Substitutions in a minibinder against a Lactobacillus ArpU family regulator

The target is a phage transcriptional regulator of the ArpU family, from Lactobacillus.

Target sequence: MSDKTVMDAKTFFKTYFDRLIRISGYSFADLMPTNINNLQLRDNGYSNEIKQAERVIHCVAKAINDSKSEPRKPYKAILTGVYLKNELNWEVRNEIGYSNTRYYVLKKQALEEFAERFNYYAVQEGISSLIELS

Starting binder: MEEEYRELLEFLKDFSDEEAYRYISAGYRIAFPDREFDKDVVDAAVQIVKQGIENGFKIDWEESKKLYDLTDEEVEKIKKLLRKVYEEREREAQ

Folding the sequences together gives this model.
């Protein structure tokens, strides 16, 4: 019986995300919102570990795709820049035009929204018993 | 230690974000030679430096910990990092 893993979204991205990308066979670019309609389950015949990694990665892509993209809440731009394009925070901050302090408030909010949306999709993908984000 | 931070911030005040990142990255490799490079720690250090410069060349560690969502371990890593960066700057200045 596997135990459920609970962690905050920042820790997930820092510690687990790269490995899950590799196991699933996706690239970071595959998860960009512009590629959301190209995500398909590809694991017919694959191990349970690969299938689970793929489902987690689908939840990541869907949660980022659903993130707010508004002038005052540019969460999608922050999440894609930092975690999919591997940009530094100062690069993303300059791209979206915010002060250092305001950028980090927005990043925290983006991660909180991401965690909520991820957990929603985790239920749909049948992996909510494996991982929960906060 | 407060005077050392002030001197370091004054030294870095004219660095671009990229120059500061590169300089502090070099310090990371010296301070933590047996550890994997942690770009997130270096990135946070750069932001703390930039904030400190704007706040009168002074670092508020409690505010920084909250703002950048840092653990106590990350805060201690950044303090050690900035001390190493200061020491290397002092060595080069002599």
């Amino acid at each position: 019986m596997s135990d459920k893993t609970v962690m905050d979204a920042k820790t997930f991205f820092k510690t687990y995300f790269d490995r899950l990308i590799r196991i699933s066979g996706y690239s970071f670019a595959d998860l960009m919102p512009t590629n959301i309609n190209n995500l398909q389950l590809r694991d017919n015949g694959y191990s349970n570990e690969i299938k689970q990694a793929e489902r987690v990665i689908h939840c990541v892509a869907k949660a980022i795709n659903d993130s707010k993209s508004e002038p005052r809440k540019p969460y999608k731009a922050i999440l894609t820049g930092v975690y999919l394009k591997n940009e530094l925070n100062w690069e993303v901050r300059n791209e979206i035009g915010y002060s250092n302090t305001r950028y980090y408030v927005l990043k925290k909010q983006a991660l909180e929204e991401f965690a909520e949306r991820f957990n929603y999709y985790a239920v749909q993908e049948g992996i909510s018993s494996l991982i929960e984000l906060s | 230690m407060e005077e050392e931070y002030r001197e370091l911030l004054e030294f870095l005040k004219d660095f671009s974000d990229e120059e500061a990142y590169r300089y502090i990255s070099a310090g990371y490799r010296i301070a933590f030679p047996d550890r994997e490079f942690d770009k997130d720690v270096v990135d946070a250090a750069v932001q703390i430096v930039k904030q400190g410069i704007e706040n009168g060349f002074k670092i508020d560690w409690e505010e920084s910990k909250k703002l950048y969502d840092l653990t106590d371990e990350e805060v201690e890593k950044i303090k050690k990092l900035l001390r190493k960066v200061y020491e290397e700057r002092e060595r080069e200045a002599q």

All structures and outcomes here are computed, and none is measured by experiment.

Mutant 1. The binder takes D38E, D40M, D43P and E74A. D38 and E74 form salt bridges with target K14, D40 grazes it, and D43 hydrogen-bonds to target N89. Computationally, this mutant binds far less favorably than the starting design, which remains the running best. It cannot be placed reliably on the target. Proline may distort helix 3 as well as removing the bonds to N89, though no substitution is tested alone.

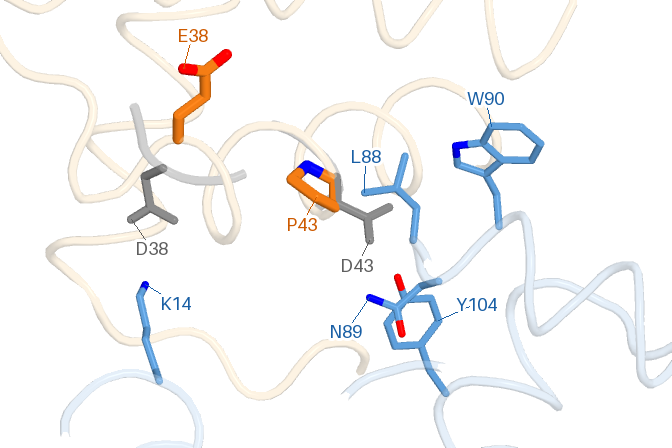
D43P and D38E overlaid on the earlier design's pose near target K14, N89 and W90, with old side chains gray, new ones orange and target residues blue. Only one of the repeated predictions is pictured each time, with dashes for its possible hydrogen bonds; the text counts only contacts that most of the models share.

Mutant 2. The substitutions are I24L, K50M, K66E and Y68L. Only Y68 has steady contacts, hydrogen-bonding to target N100 and resting against Y104. The predicted binding is judged better, and all four carry into the new running best. M50 now meets N100, while L68 stays against Y104 and makes a backbone hydrogen bond to target K10. Binder Y21 gains contact with target W90. The added packing may outweigh the hydrogen bonds to N100 lost from binder positions 51 and 68.

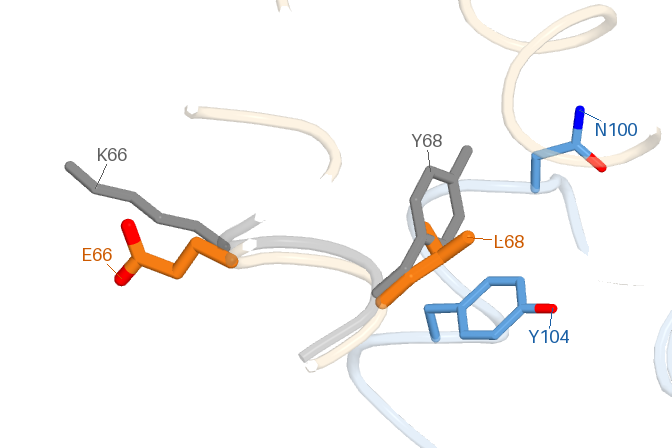
Y68L and K66E with target N100 and Y104.

Mutant 3. Next come E18R, Y21L, L67N and E74D. E18 lies against target W90, Y21 against L88 and W90, and L67 against T101 and Y104, while E74 now pairs with target K10. My guess from the modelling is that the set greatly weakens binding. No dependable pose emerges. A smaller side chain at 21 and a polar one at 67 probably cover the target's nonpolar surfaces less well.

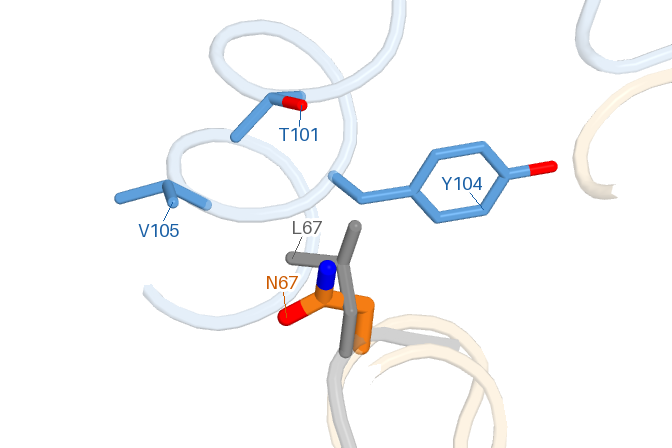
L67N overlaid on the earlier design's pose, beside target T101, Y104 and V105.

Mutant 4. This one combines D17I, K39G, Q51L and D69R. D17 touches target W90, pairs with R93 and hydrogen-bonds to N94. K39 leans on target L88, Q51 brushes N100 and T101, and D69 contacts K10 near the like-charged target D8. What the set does to predicted binding is weaken it sharply. The placement is uncertain. Isoleucine cannot form the salt bridge at 17, and arginine at 69 may repel K10.

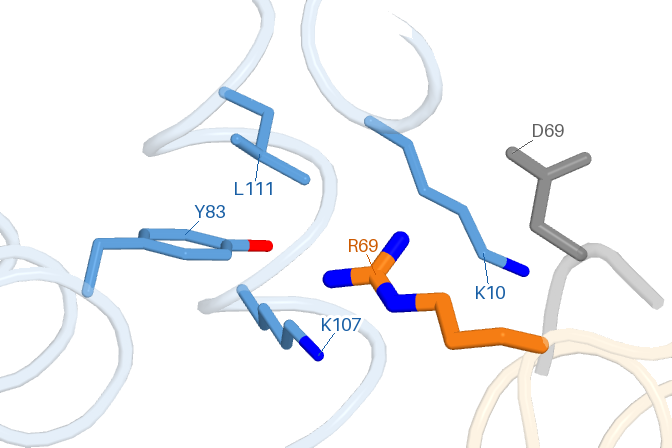
D69R overlaid on the earlier design's pose, near target K10, Y83, K107 and L111.

Mutant 5. The binder receives D17R, Y21F, Q51E and L70R. D17 and Y21 flank target W90, with D17 also bound to R93 and N94. Q51 only skims target N100 and T101, and L70 skims K10. The computed effect on binding, judged against the running best, is a large reduction. The model settles on no clear arrangement. Positive charges placed near R93 and K10 are plausible causes, so the cost of the milder Y21F is unknown.

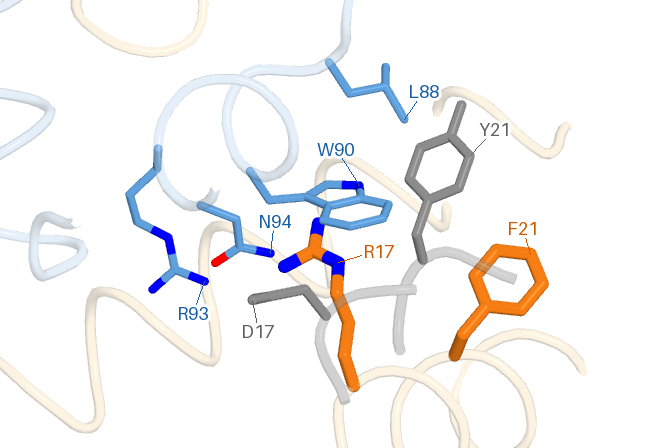
D17R and Y21F with target L88, W90, R93 and N94.

Mutant 6. The substitutions are D17Q, D43M, L70M and E74R. D17 pairs with target R93, D43 hydrogen-bonds to the backbone and side chain of N89, L70 grazes K10, and E74 pairs with K10. Computationally, the binder carrying them compares very unfavorably with the running best. Its pose is unresolved. Removing these acids likely leaves a poor match for the target's basic residues and hydrogen-bond donors.

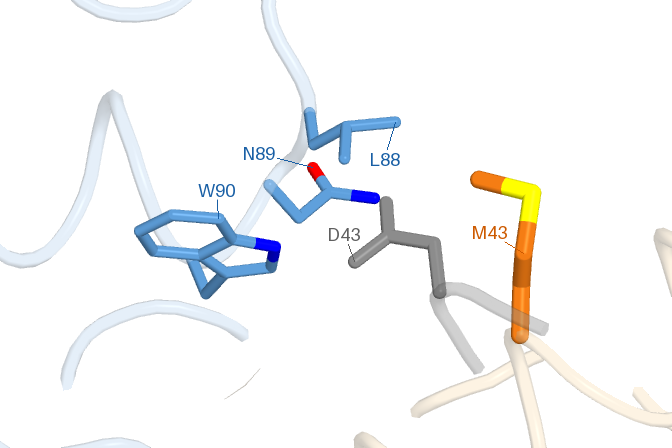
D43M with target L88, N89 and W90.

Mutant 7. Here the binder takes Q47Y, Q51Y, L68M and D69Y. Q47 hydrogen-bonds to target R93 and touches N100 and Y104. Q51 brushes target N100 and T101, L68 meets Y104 and K10, and D69 also meets K10. Against the running best, the modelled binding is judged worse. No trustworthy pose is available to explain this, but the tyrosines may be too bulky, particularly at 47.

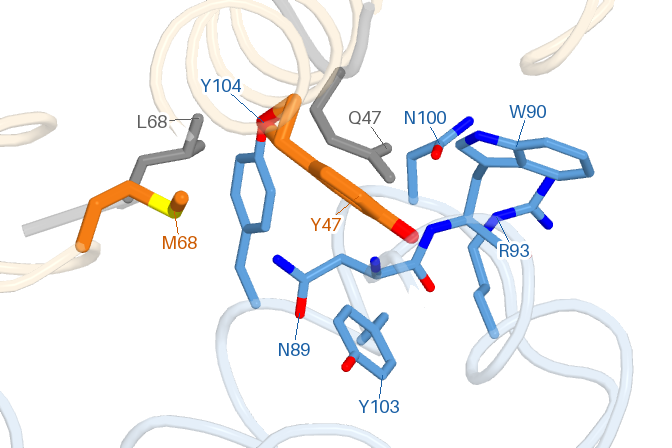
Q47Y and L68M with target R93, N100, Y103 and Y104.

Mutant 8. This mutant carries Y21M, D38A, Q47E and L68G. Y21 covers target L88 and W90, Q47 reaches R93, N100 and Y104, and L68 rests on Y104. D38 no longer has a steady partner. My prediction is that the combination weakens binding severely. It docks in no definite way. Glycine at 68 removes the side chain facing Y104 and may loosen helix 4, while methionine lacks the flat ring of Y21.

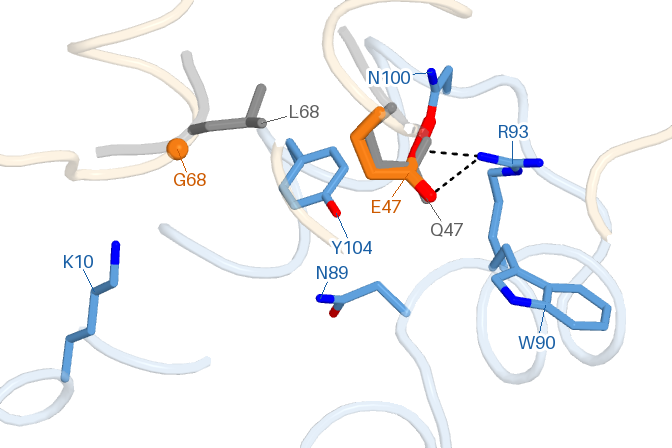
Q47E and L68G with target K10, R93, N100 and Y104.

Mutant 9. The set is E18A, Y21I, L67V and L68V. E18 and Y21 sit against target W90, and both leucines against target Y104. What these substitutions do to computed binding is weaken it greatly. The complex has no reliable geometry. Every side chain gets smaller, so I suspect that nonpolar character is not enough without the reach and shape to meet those rings.

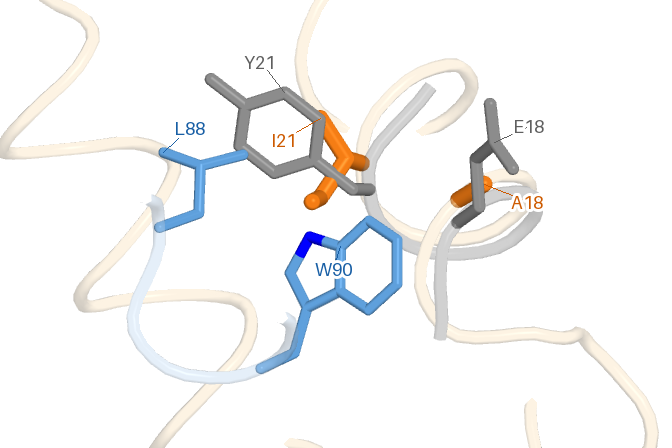
Y21I and E18A with target L88 and W90.

Mutant 10. The binder takes D40S, E54A, L67I and L68S. D40 has no steady contact, E54 just reaches target N100, L67 lies on T101 and Y104, and L68 also touches Y104. The predicted effect on binding is a large reduction from the running best. The pose is in doubt. Serine probably covers Y104 poorly, and the β-branched isoleucine may fit helix 4 less well than leucine.

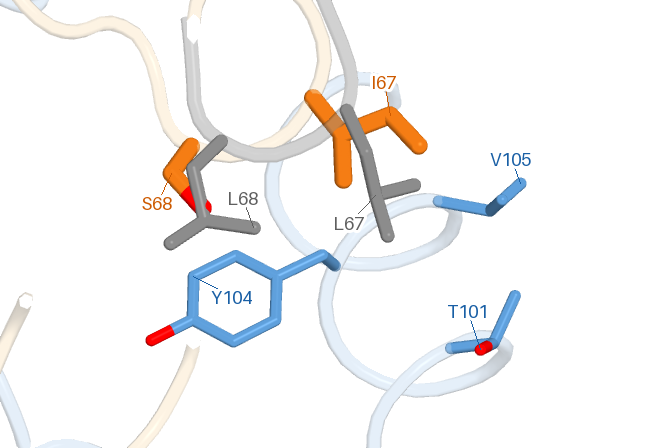
L67I and L68S with target T101, Y104 and V105.

Mutant 11. The substitutions are E18R, D40W, D43W and D69Q. E18 touches target W90, D43 sits against L88 and hydrogen-bonds to N89, and D69 meets K10. D40 has no lasting partner. Computationally, this binder fares far worse than the running best. It finds no convincing placement. Tryptophan at 43 cannot accept the hydrogen bonds that aspartate does, and may also crowd the site.

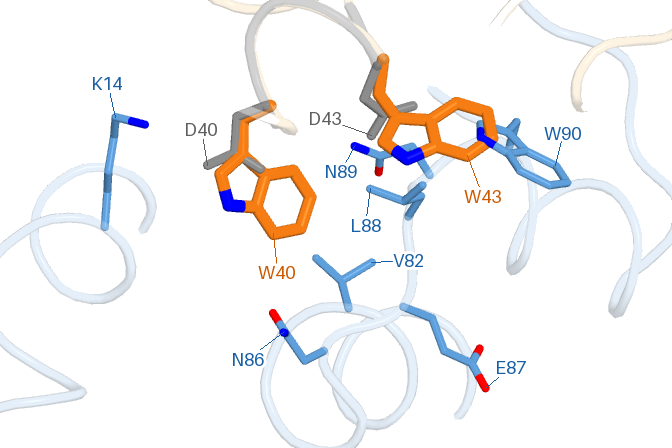
D43W and D40W overlaid on the earlier design's pose, near target K14, L88, N89 and W90.

Mutant 12. The binder receives D14N, R35E, Q47G and V49A. Of these positions only Q47 steadily touches the target, at R93, N100 and Y104. The predicted binding is judged far better, and all four carry into the new running best. G47 hydrogen-bonds through its backbone to target N100. Binder D43 gains a hydrogen bond to the backbone of target W90, E54 gains one to T101, and E66 gains a backbone bond to K108, while L68 loses its bond to K10. Removing the side chain at 47 may let helix 3 sit closer, although the other substitutions could contribute.

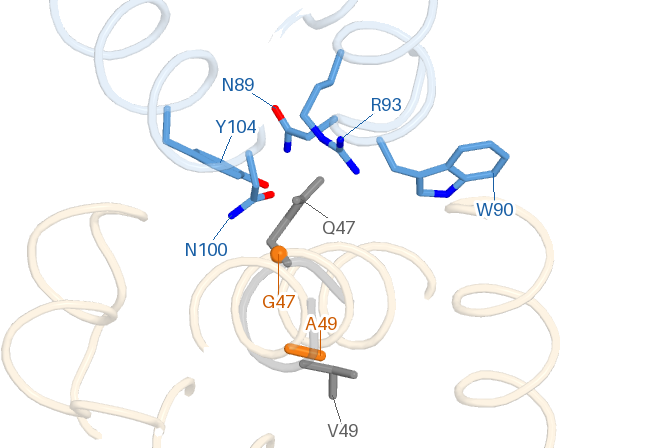
Q47G and V49A with target W90, R93, N100 and Y104.

Mutant 13. Next are D17F, M50K, Q51E and L68Y. D17 engages target W90, R93 and N94, M50 touches N100, Q51 now hydrogen-bonds to T101, and L68 lies on Y104. My guess from the computation is that the set greatly weakens binding. F17 touches W90, R93 and N100 but loses the salt bridge and the bond to N94, and K50 makes no steady contact. E51 keeps its bond to T101, and Y68 regains one to N100. The losses at 17 and 50 seem the likeliest causes, and new salt bridges from binder D38 and D40 to target K14 do not compensate.

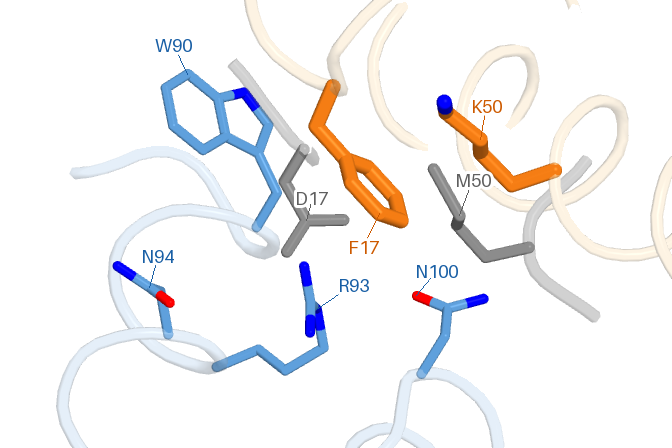
D17F and M50K with target W90, R93, N94 and N100.

Mutant 14. This one combines E18D, E54Q, E66S and L68F. E18 touches target W90, E54 hydrogen-bonds to N100 and T101, E66 forms a salt bridge with K108, and L68 meets Y104. What the set does to modelled binding is weaken it. D18 and F68 keep their partners, but Q54 and S66 only graze theirs. Binder D43 loses its bond to W90, and E74 its salt bridge, which in the running best is with target K14. The loss of these polar contacts together may explain the decline.

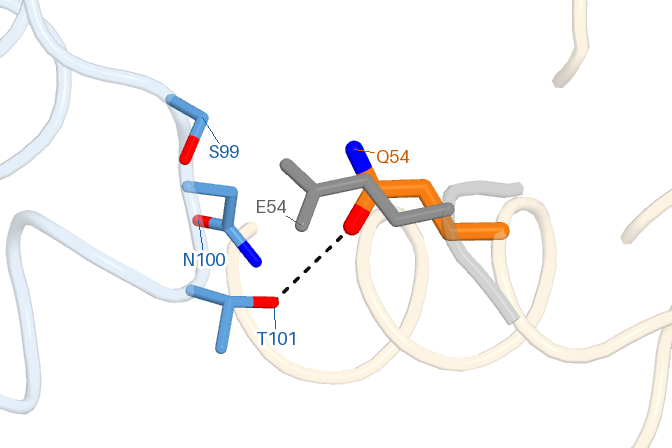
E54Q with target S99, N100 and T101.

Mutant 15. The substitutions are E18I, E54N, L68I and D69T. The old residues contact target W90, the N100 and T101 pair, Y104, and K10, respectively. The predicted effect on binding is about neutral, and the running best stays. I18, I68 and T69 preserve the old contacts, while N54 loses steady touch with the target. The hydrogen bonds of E54 thus look dispensable, unless another substitution offsets their loss, and may not be the main reason for the result of mutant 14.

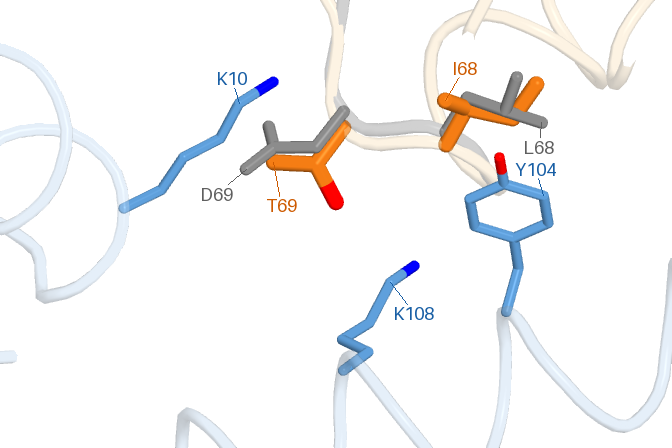
D69T and L68I with target K10, Y104 and K108.

Mutant 16. The binder takes D17E, D43I, L67A and L68I. D17 pairs with target R93, D43 hydrogen-bonds to N89 and W90, L67 touches T101 and Y104, and L68 touches Y104. Computationally, this mutant binds much less favorably than the running best. Its position on the target is uncertain. Since mutant 15 accommodates L68I, the likelier causes are lost hydrogen bonding at 43, lost bulk at 67 or the longer acid at 17.

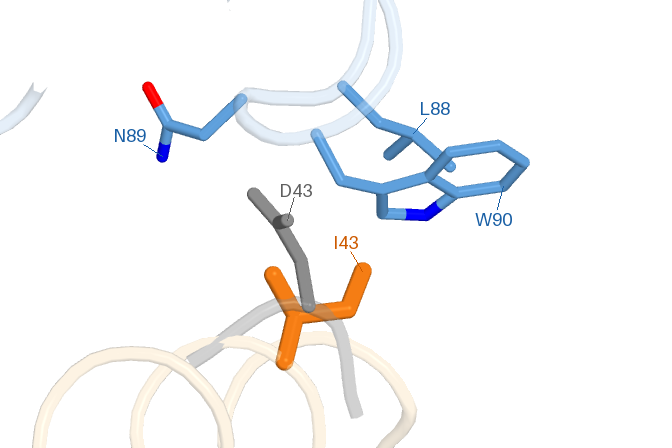
D43I with target L88, N89 and W90.

Mutant 17. The set is Y21T, G47T, L68F and L70Y. Y21 covers target L88 and W90, the G47 backbone bonds to N100, L68 rests on Y104, and L70 skims K10. Against the running best, the computed binding is judged far worse. T21 hydrogen-bonds to W90 but gives up the packing, and T47 adds a hydrogen bond to Y104. F68 stays on Y104, and Y70 makes only glancing contact. Binder D43 loses its bond to W90, and M50 and E54 lose contacts with N100, which suggests that a side chain at 47 pushes helix 3 outward.

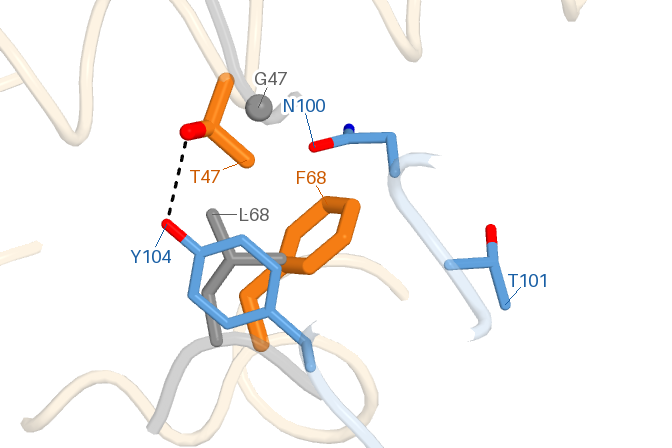
G47T and L68F with target N100, T101 and Y104.

The best design overall is mutant 12, which carries D14N, I24L, R35E, Q47G, V49A, K50M, K66E and Y68L. It has a confidently modelled interface and is predicted to bind far better than the start.

Final binder: MEEEYRELLEFLKNFSDEEAYRYLSAGYRIAFPDEEFDKDVVDAAVGIAMQGIENGFKIDWEESKELLDLTDEEVEKIKKLLRKVYEEREREAQ

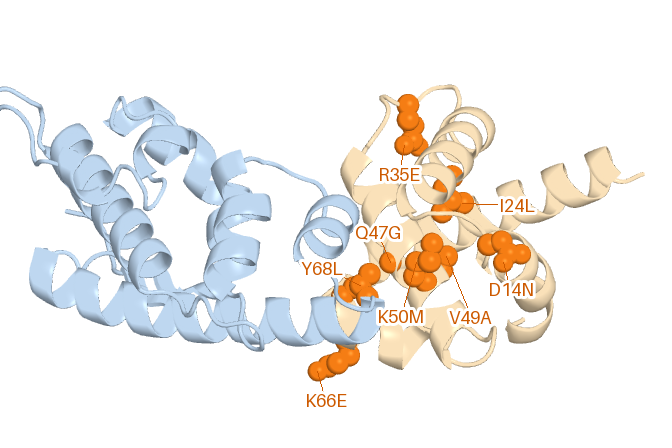
The final complex, with the target pale blue, the binder pale orange and side chains that differ from the start as orange spheres.

Because the substitutions come in groups, the preferences at single positions are inferences. Around target L88 to N94, the predictions favor short acids at binder positions 17 and 43, one pairing with R93 and the other hydrogen-bonding to N89 and W90. They also favor tyrosine at 21, against L88 and W90. Around target N100 to Y104, they favor glycine at 47, methionine at 50, leucine at 67, and leucine or isoleucine at 68. Every mutant that replaces D17, Y21, D43 or L67 is predicted to bind far worse.

At the edges, the predictions favor keeping binder E66 and E74 opposite target K108 and K14, while positions 18, 54 and 69 appear more tolerant. They argue against positive charges facing the target's lysines and R93, bulk at 47, and small or polar residues in place of the leucines on Y104.